Designing a nanobody for a DinB-like protein

The target is a DinB-like domain-containing protein from Bacteroidota: MIKDCNINLTELQDLLLKLTDEQYHHKSEILSGASIGQHLRHVVEFYVCLLFGASKQKINYGNRERNLEIETNRKFAINKIMEIKNQLTTLNLNQRLFLEIESYAMDTSIERELLYNLEHSIHHQALIKVGLIEQHIGDLVTEEFGVAPSTIKYRKQIQY

The starting nanobody, numbered sequentially along its chain: EVQLVESGGGLVQTGDSLRLSCAASGSLASVDEVAWFRQAPGKQRELVARVTRSGTINYADFAKVRFTISRDTAKQTVYLQMSSLRPEDTAVYYCAVDNDDTSYWGQGTQVTVSS

Here is the predicted structure of the unmutated complex.
Amino acid sequence: MIKDCNINLTELQDLLLKLTDEQYHHKSEILSGASIGQHLRHVVEFYVCLLFGASKQKINYGNRERNLEIETNRKFAINKIMEIKNQLTTLNLNQRLFLEIESYAMDTSIERELLYNLEHSIHHQALIKVGLIEQHIGDLVTEEFGVAPSTIKYRKQIQY
Amino acid sequence: EVQLVESGGGLVQTGDSLRLSCAASGSLASVDEVAWFRQAPGKQRELVARVTRSGTINYADFAKVRFTISRDTAKQTVYLQMSSLRPEDTAVYYCAVDNDDTSYWGQGTQVTVSS
Repeated sequence: MIKDCNINLTELQDLLLKLTDEQYHHKSEILSGASIGQHLRHVVEFYVCLLFGASKQKINYGNRERNLEIETNRKFAINKIMEIKNQLTTLNLNQRLFLEIESYAMDTSIERELLYNLEHSIHHQALIKVGLIEQHIGDLVTEEFGVAPSTIKYRKQIQY
Repeated sequence: EVQLVESGGGLVQTGDSLRLSCAASGSLASVDEVAWFRQAPGKQRELVARVTRSGTINYADFAKVRFTISRDTAKQTVYLQMSSLRPEDTAVYYCAVDNDDTSYWGQGTQVTVSS
């Protein structure tokens, strides 16, 4: 699980290295005024929320700390991803947590929340890819960018 | 749905003070973050100051002593009081608001500090 999250985060980091800051915070019409940076911020903030919650044995993504700097400063975002990747290696996958959603709390684990963050990242990557295509820079990522690993595996099986 | 308009920029001398204002078209009472950013030509947009919903204030290192962020929720306005201005403070200053995972940005106001 941690390896899969790190691979996915590396794909985001590699994209950020190829973008200009103007491309990063450009407001996309197809995304209803959202930028690539806004989608990237959502992914980064959720991982930060998970890491903070691991120390507190409690996660609330709705009450997570917001940081506009992530969506507007590409170098800052790259550094945040690097910090996340380093901290992920210290997690205990079997650690139990509580997930709070409005008036509910439910049992969860680090491994379950890592899976959620991976799927959440893939979702935002698919939207980022739309933003890249709108700017005529869709070739900065592969066809697998923003595609679930199970879908990639299925496509390879059909081709053989 | 929130529109932001910055004002109060201009040309000033080293050592001067300026107060920037950011008028919001909607409520600032329940927003998740209000902030000032700046961008000099050829540089990255950088945080100046922010206020969270809980009232926590963060300043960039260059701003900690010389700048003050505040807001007046009754007037739907965010302020940046800048003192002891230096030529390196020359930039376009942007007001930003985050609410429920949606960010809103103003058009910016130019501040130019001459030696």

Every structure and binding effect described here is a computational prediction, not a measurement.

Step 1. If a variant with Thr52Gln and Val97Met were built, would it bind the target better than the starting design?

Prediction: Most likely, and by a wide margin. In CDR2, Thr52 has no stable contact, whereas the longer Gln52 hydrogen-bonds to the backbone of target Arg66. The binder's Glu33 and Arg50 also gain hydrogen bonds to target Asn67. CDR3 position 97 only grazes target Leu68 with either side chain. Neither mutation is tested alone, so the credit is shared, and both enter the running best.

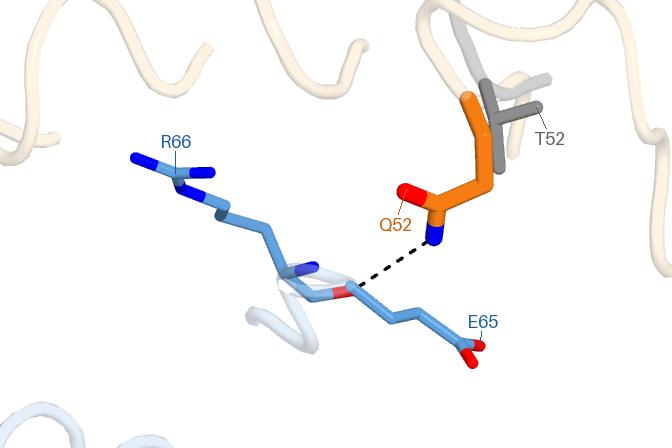
Thr52Gln near target Glu65 and Arg66, with the old side chain gray, the new one orange and target residues blue. Only one of the repeated predictions is pictured each time, with dashes for its possible hydrogen bonds; only those that persist from model to model count as bonds in the text.

Step 2. If Asp101Glu were the only difference from the running best, would binding stay the same?

Prediction: No, it would decrease. In CDR3, Asp101 rests against target His42 and forms salt bridges with target Arg64 and Arg66. Glu101 keeps the charge but holds no lasting contact, suggesting that its extra carbon misplaces the carboxylate. Asp101 stays.

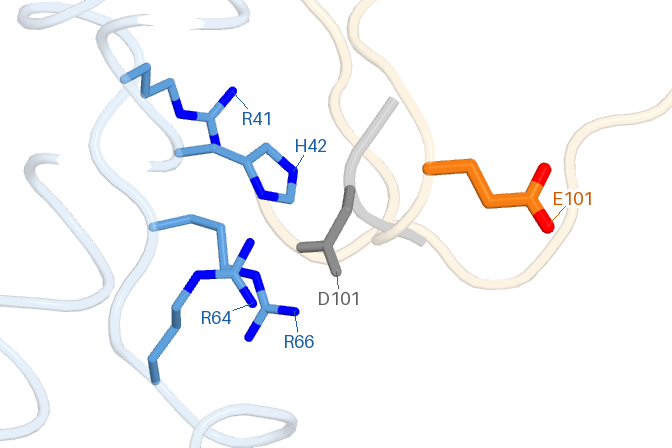
Asp101Glu with target Arg41, His42, Arg64 and Arg66.

Step 3. What would you expect Ala35Pro to do to binding strength, if anything?

Prediction: Probably weaken it greatly. Ala35, in CDR1, only brushes target Leu68, yet proline leaves the complex without a reliable model. So slight a contact cannot explain this. Proline restricts the backbone and may disturb the nanobody's own structure. Ala35 stays.

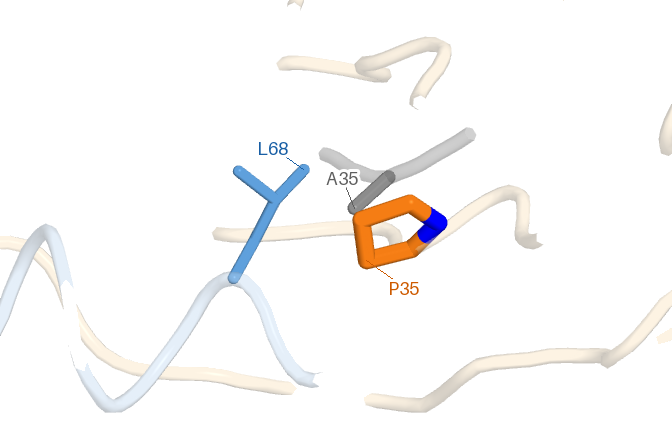
Ala35Pro beside target Leu68.

Step 4. Would a Glu33Trp variant beat the running best at binding the target?

Prediction: Probably not; it would fall far short. Glu33, in CDR1, lies against target Arg66, Asn67 and Leu68 and hydrogen-bonds to the backbone of the latter two. With tryptophan, no dependable binding arrangement emerges, perhaps because its large, rigid ring does not fit. The mutation is dropped.

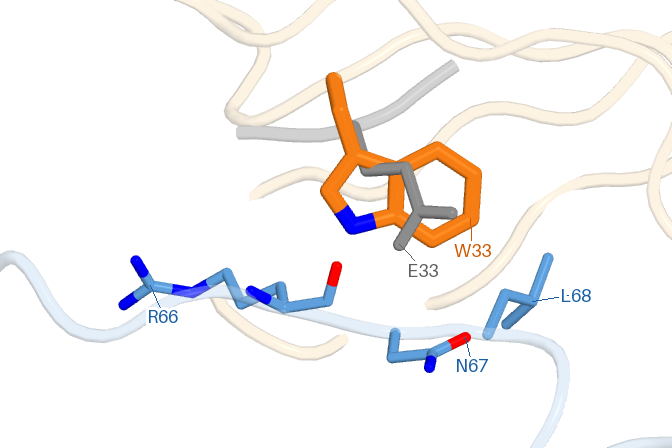
Glu33Trp with target Arg66, Asn67 and Leu68.

Step 5. If Asp101Ser and Ser103Glu were the only differences from the running best, would binding hold steady?

Prediction: No, it would drop sharply, and the binder's placement becomes uncertain. Ser101 lacks the charge that pairs with target Arg64 and Arg66. Ser103, also in CDR3, hydrogen-bonds to target Gln38 and Glu71, so glutamate there could put like charges together. Either mutation might be responsible, and neither is kept.

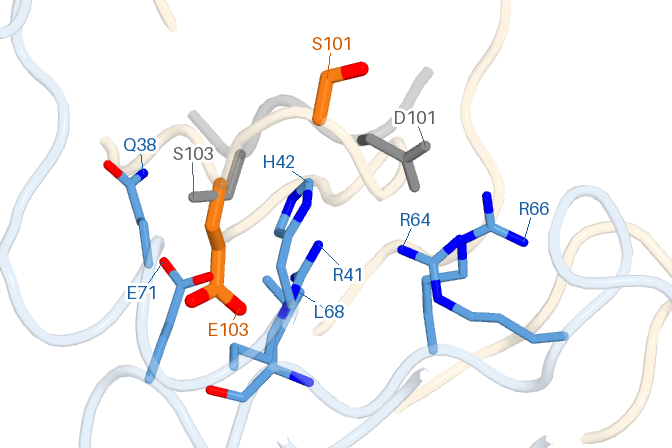
Asp101Ser and Ser103Glu laid onto the earlier design's pose, near target Gln38, Arg64, Arg66 and Glu71.

Step 6. What effect, if any, would you expect Ser103His to have on binding?

Prediction: Probably a large loss, with no trustworthy model of the complex. Serine's small hydroxyl bonds to Gln38 and Glu71 on the target's helices. Histidine can also form hydrogen bonds, so its size is a plausible problem. Ser103 stays.

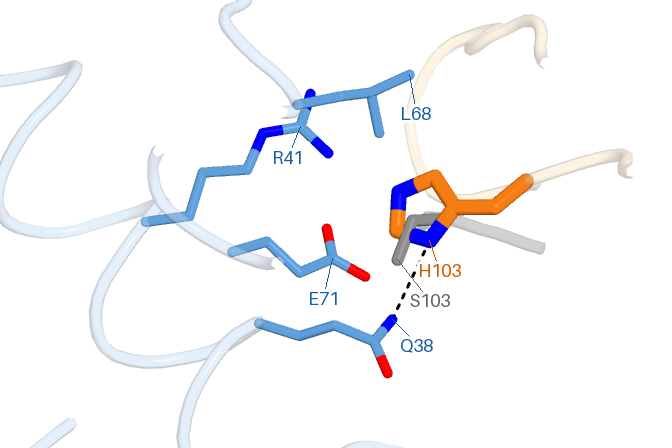
Ser103His with target Gln38, Arg41, Leu68 and Glu71.

Step 7. Supposing Glu33Ile were built, would it outdo the running best?

Prediction: Probably not; it would bind less well. Ile33 still meets target Arg66 and Leu68, but loses glutamate's backbone hydrogen bonds and its contact with target Asn67. The binder's Arg50 gains a salt bridge with target Glu69, while its Arg45 leaves target Thr72. The mutation is set aside.

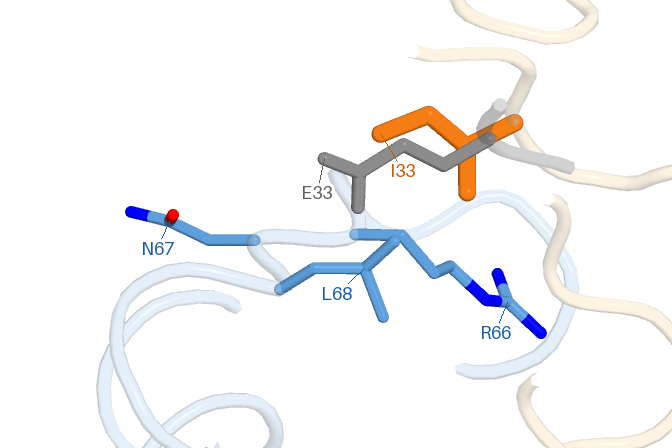
Glu33Ile with target Arg66, Asn67 and Leu68.

Step 8. With Glu33Asp and Asp98Thr as the only changes to the running best, would binding remain the same?

Prediction: No, it would decrease. The shorter Asp33 keeps the hydrogen bond to the backbone of target Leu68 but loses target Asn67. In CDR3, Thr98 touches target Arg66 and Leu68 but gives up aspartate's salt bridges with target Arg41 and Arg66. New hydrogen bonds from CDR2 apparently do not compensate. The mutations' effects cannot be separated, and both are discarded.

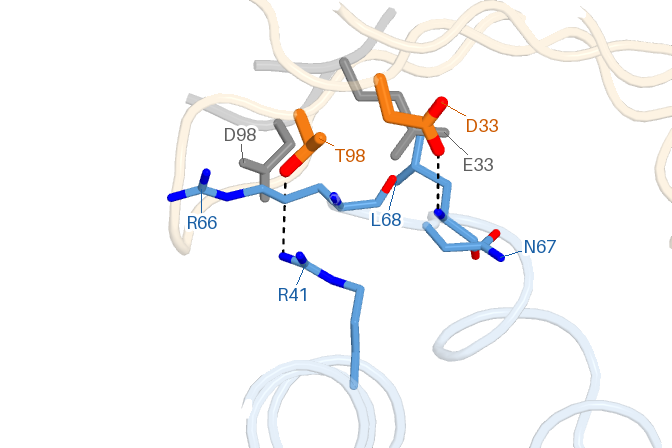
Glu33Asp and Asp98Thr with target Arg41, Arg66, Asn67 and Leu68.

Step 9. What would you expect Glu33Met to do to the strength of binding?

Prediction: Probably strengthen it. Met33 lies against target Arg66 and Leu68 without glutamate's hydrogen bonds. The binder's Arg50 gains a salt bridge with target Glu69, and its Ser103 now touches target Leu68. Isoleucine has much the same contacts yet fares worse, so contacts alone do not explain the gain. Methionine's flexible, unbranched chain may fit this surface more closely. Met33 joins the running best.

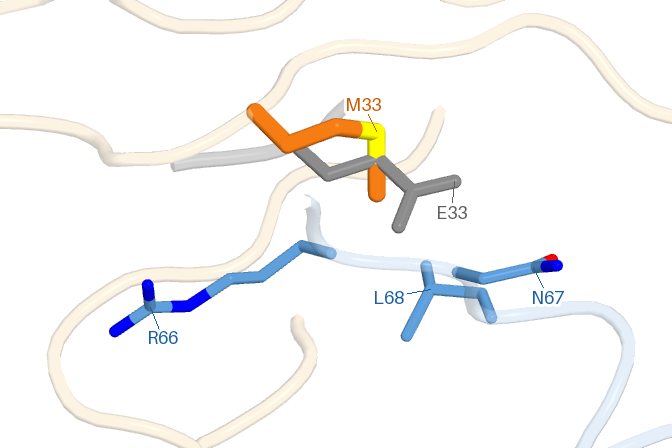
Glu33Met with target Arg66, Asn67 and Leu68.

Step 10. Would a variant carrying Asp98Ile and Ser103Arg bind better than the running best?

Prediction: Probably not; it would be far weaker, with no convincing fit to the target. Isoleucine removes the charge that pairs with target Arg41 and Arg66. Arginine adds bulk where serine nestles among target Gln38, Leu68 and Glu71. Both are plausible causes, and neither mutation is kept.

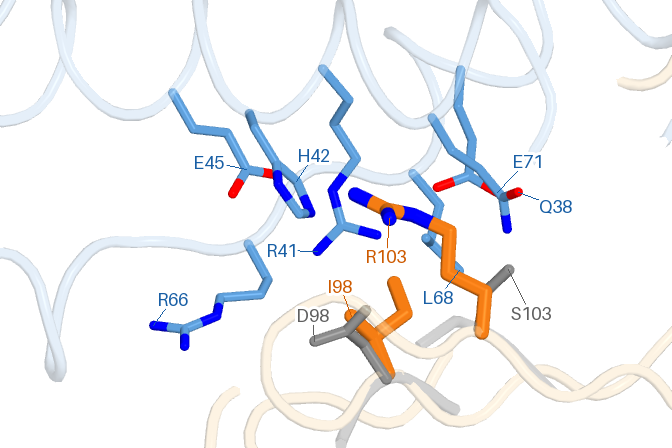
Asp98Ile and Ser103Arg laid onto the earlier design's pose, near target Gln38, Arg41, Arg66 and Glu71.

Step 11. If Asp101Tyr alone distinguished a variant from the running best, would binding be unchanged?

Prediction: No, it would decrease. Tyr101 still rests on target His42 but cannot form salt bridges with target Arg64 and Arg66. The binder's Asp100 takes over those pairings, while its Asp98 loses target Arg66. Together with the glutamate result, this suggests that position 101 needs both negative charge and a short reach. Asp101 stays.

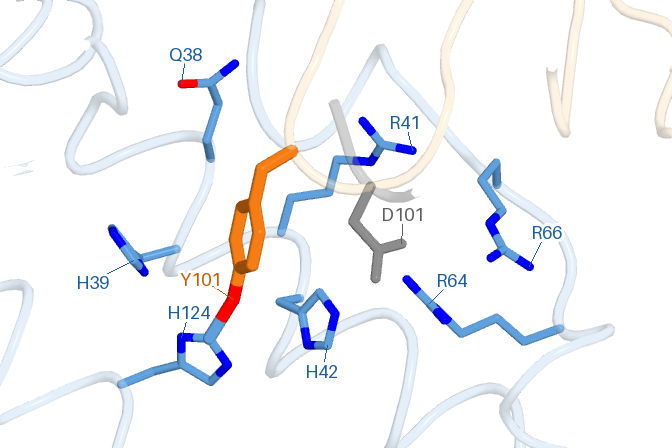
Asp101Tyr with target His42, Arg64 and Arg66.

Step 12. How would you expect Asp32Gly to affect binding, if at all?

Prediction: Probably weaken it. Asp32, in CDR1, lies against target Arg66 and forms a salt bridge with it, whereas glycine hardly reaches it. The binder's Asp101 also loses target His42 and Arg64. Removing the side chain may cost packing and loosen CDR1. Glycine is not adopted.

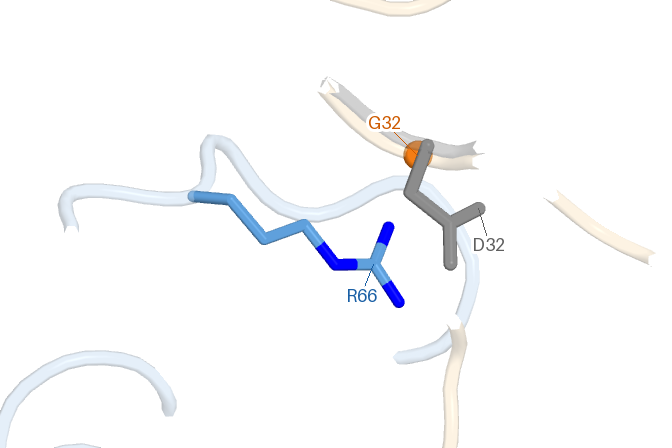
Asp32Gly beside target Arg66.

Step 13. Assuming Asp32Asn were built, would it beat the running best?

Prediction: Most likely, yes. Asn32 still lies against target Arg66, although both it and the binder's Asp98 now lack a salt bridge to that residue. Those losses do not explain a gain. Alongside glycine, the result suggests that having a side chain here matters more than its charge. Asn32 joins the running best.

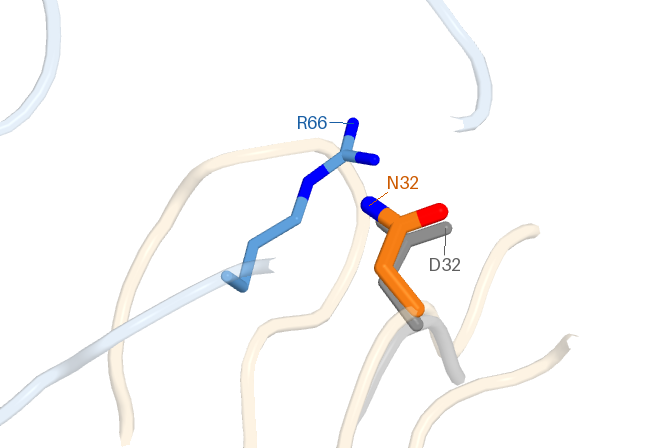
Asp32Asn beside target Arg66.

Step 14. If Met33Arg and Met97Ala were the only differences from the running best, would binding stay level?

Prediction: No, it would fall steeply, leaving no credible model of the complex. Arg33 would bring positive charge to where methionine meets target Arg66 and Leu68, which may cause repulsion. Ala97 shortens a side chain that only skims target Leu68 but might support the binder's structure. The cause is unresolved, and both methionines stay.

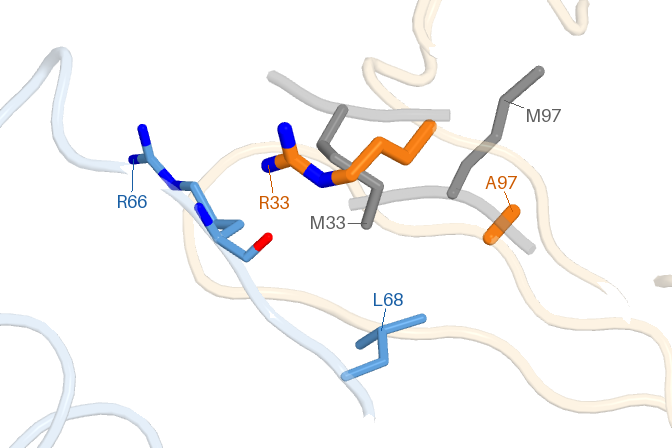
Met33Arg and Met97Ala with target Arg66 and Leu68.

Step 15. What would you expect Asn32Asp and Asp101Glu together to do to binding?

Prediction: Probably weaken it greatly. Asp32 regains its salt bridge with target Arg66. Glu101, however, loses aspartate's salt bridges with target Arg64 and Arg66, along with the backbone hydrogen bonds to target Arg41 and His42. Each residue is the less favored choice in an earlier single comparison, so both may contribute. Neither is kept.

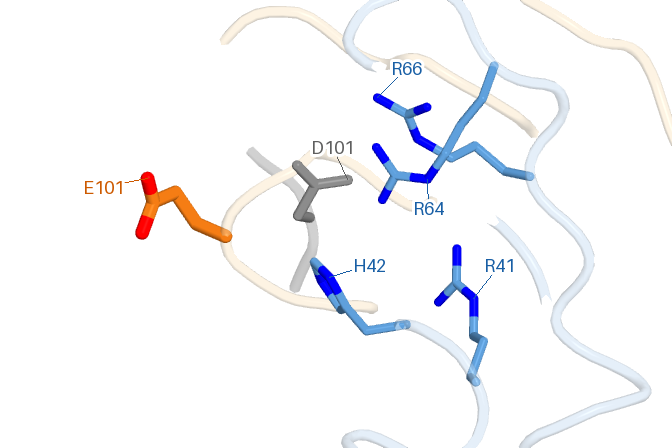
Asp101Glu with target Arg41, His42, Arg64 and Arg66.

The overall best design comes from step 13 and carries Asp32Asn, Glu33Met, Thr52Gln and Val97Met. It has a confidently modelled interface and is predicted to bind far better than the start.

Its sequence is: EVQLVESGGGLVQTGDSLRLSCAASGSLASVNMVAWFRQAPGKQRELVARVQRSGTINYADFAKVRFTISRDTAKQTVYLQMSSLRPEDTAVYYCAMDNDDTSYWGQGTQVTVSS

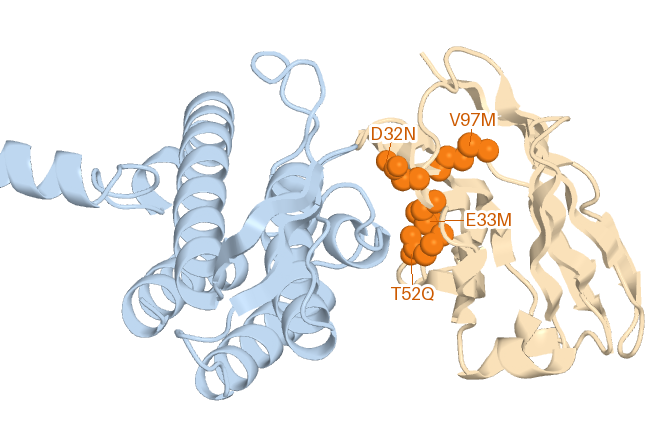
The final complex, with the target pale blue, the binder pale orange and side chains that differ from the start as orange spheres.

The predictions favor a binder that gathers around the target's Arg66 loop and neighboring Leu68. In CDR1, that means neutral asparagine at 32 and flexible, hydrophobic methionine at 33. In CDR2, Gln52 reaches the backbone of target Arg66, though its benefit is seen only together with Met97. In CDR3, the models favor short acidic side chains, with Asp101 facing target Arg64 and Arg66 and, less certainly, Asp98 facing target Arg41. Small, polar Ser103 suits target Gln38 and Glu71. The binder's Phe37, Gln44, Leu47, Arg50, Arg53 and Trp105 also contribute contacts but are never varied.

The predictions argue against glycine at 32, tryptophan or isoleucine at 33, proline at 35, glutamate or tyrosine at 101, and histidine at 103. Arginine at 33, uncharged residues at 98 and long charged residues at 103 also look unfavorable, but appear only in paired mutations. Even beside this target's arginines, the models favor negative charge only where it is well placed.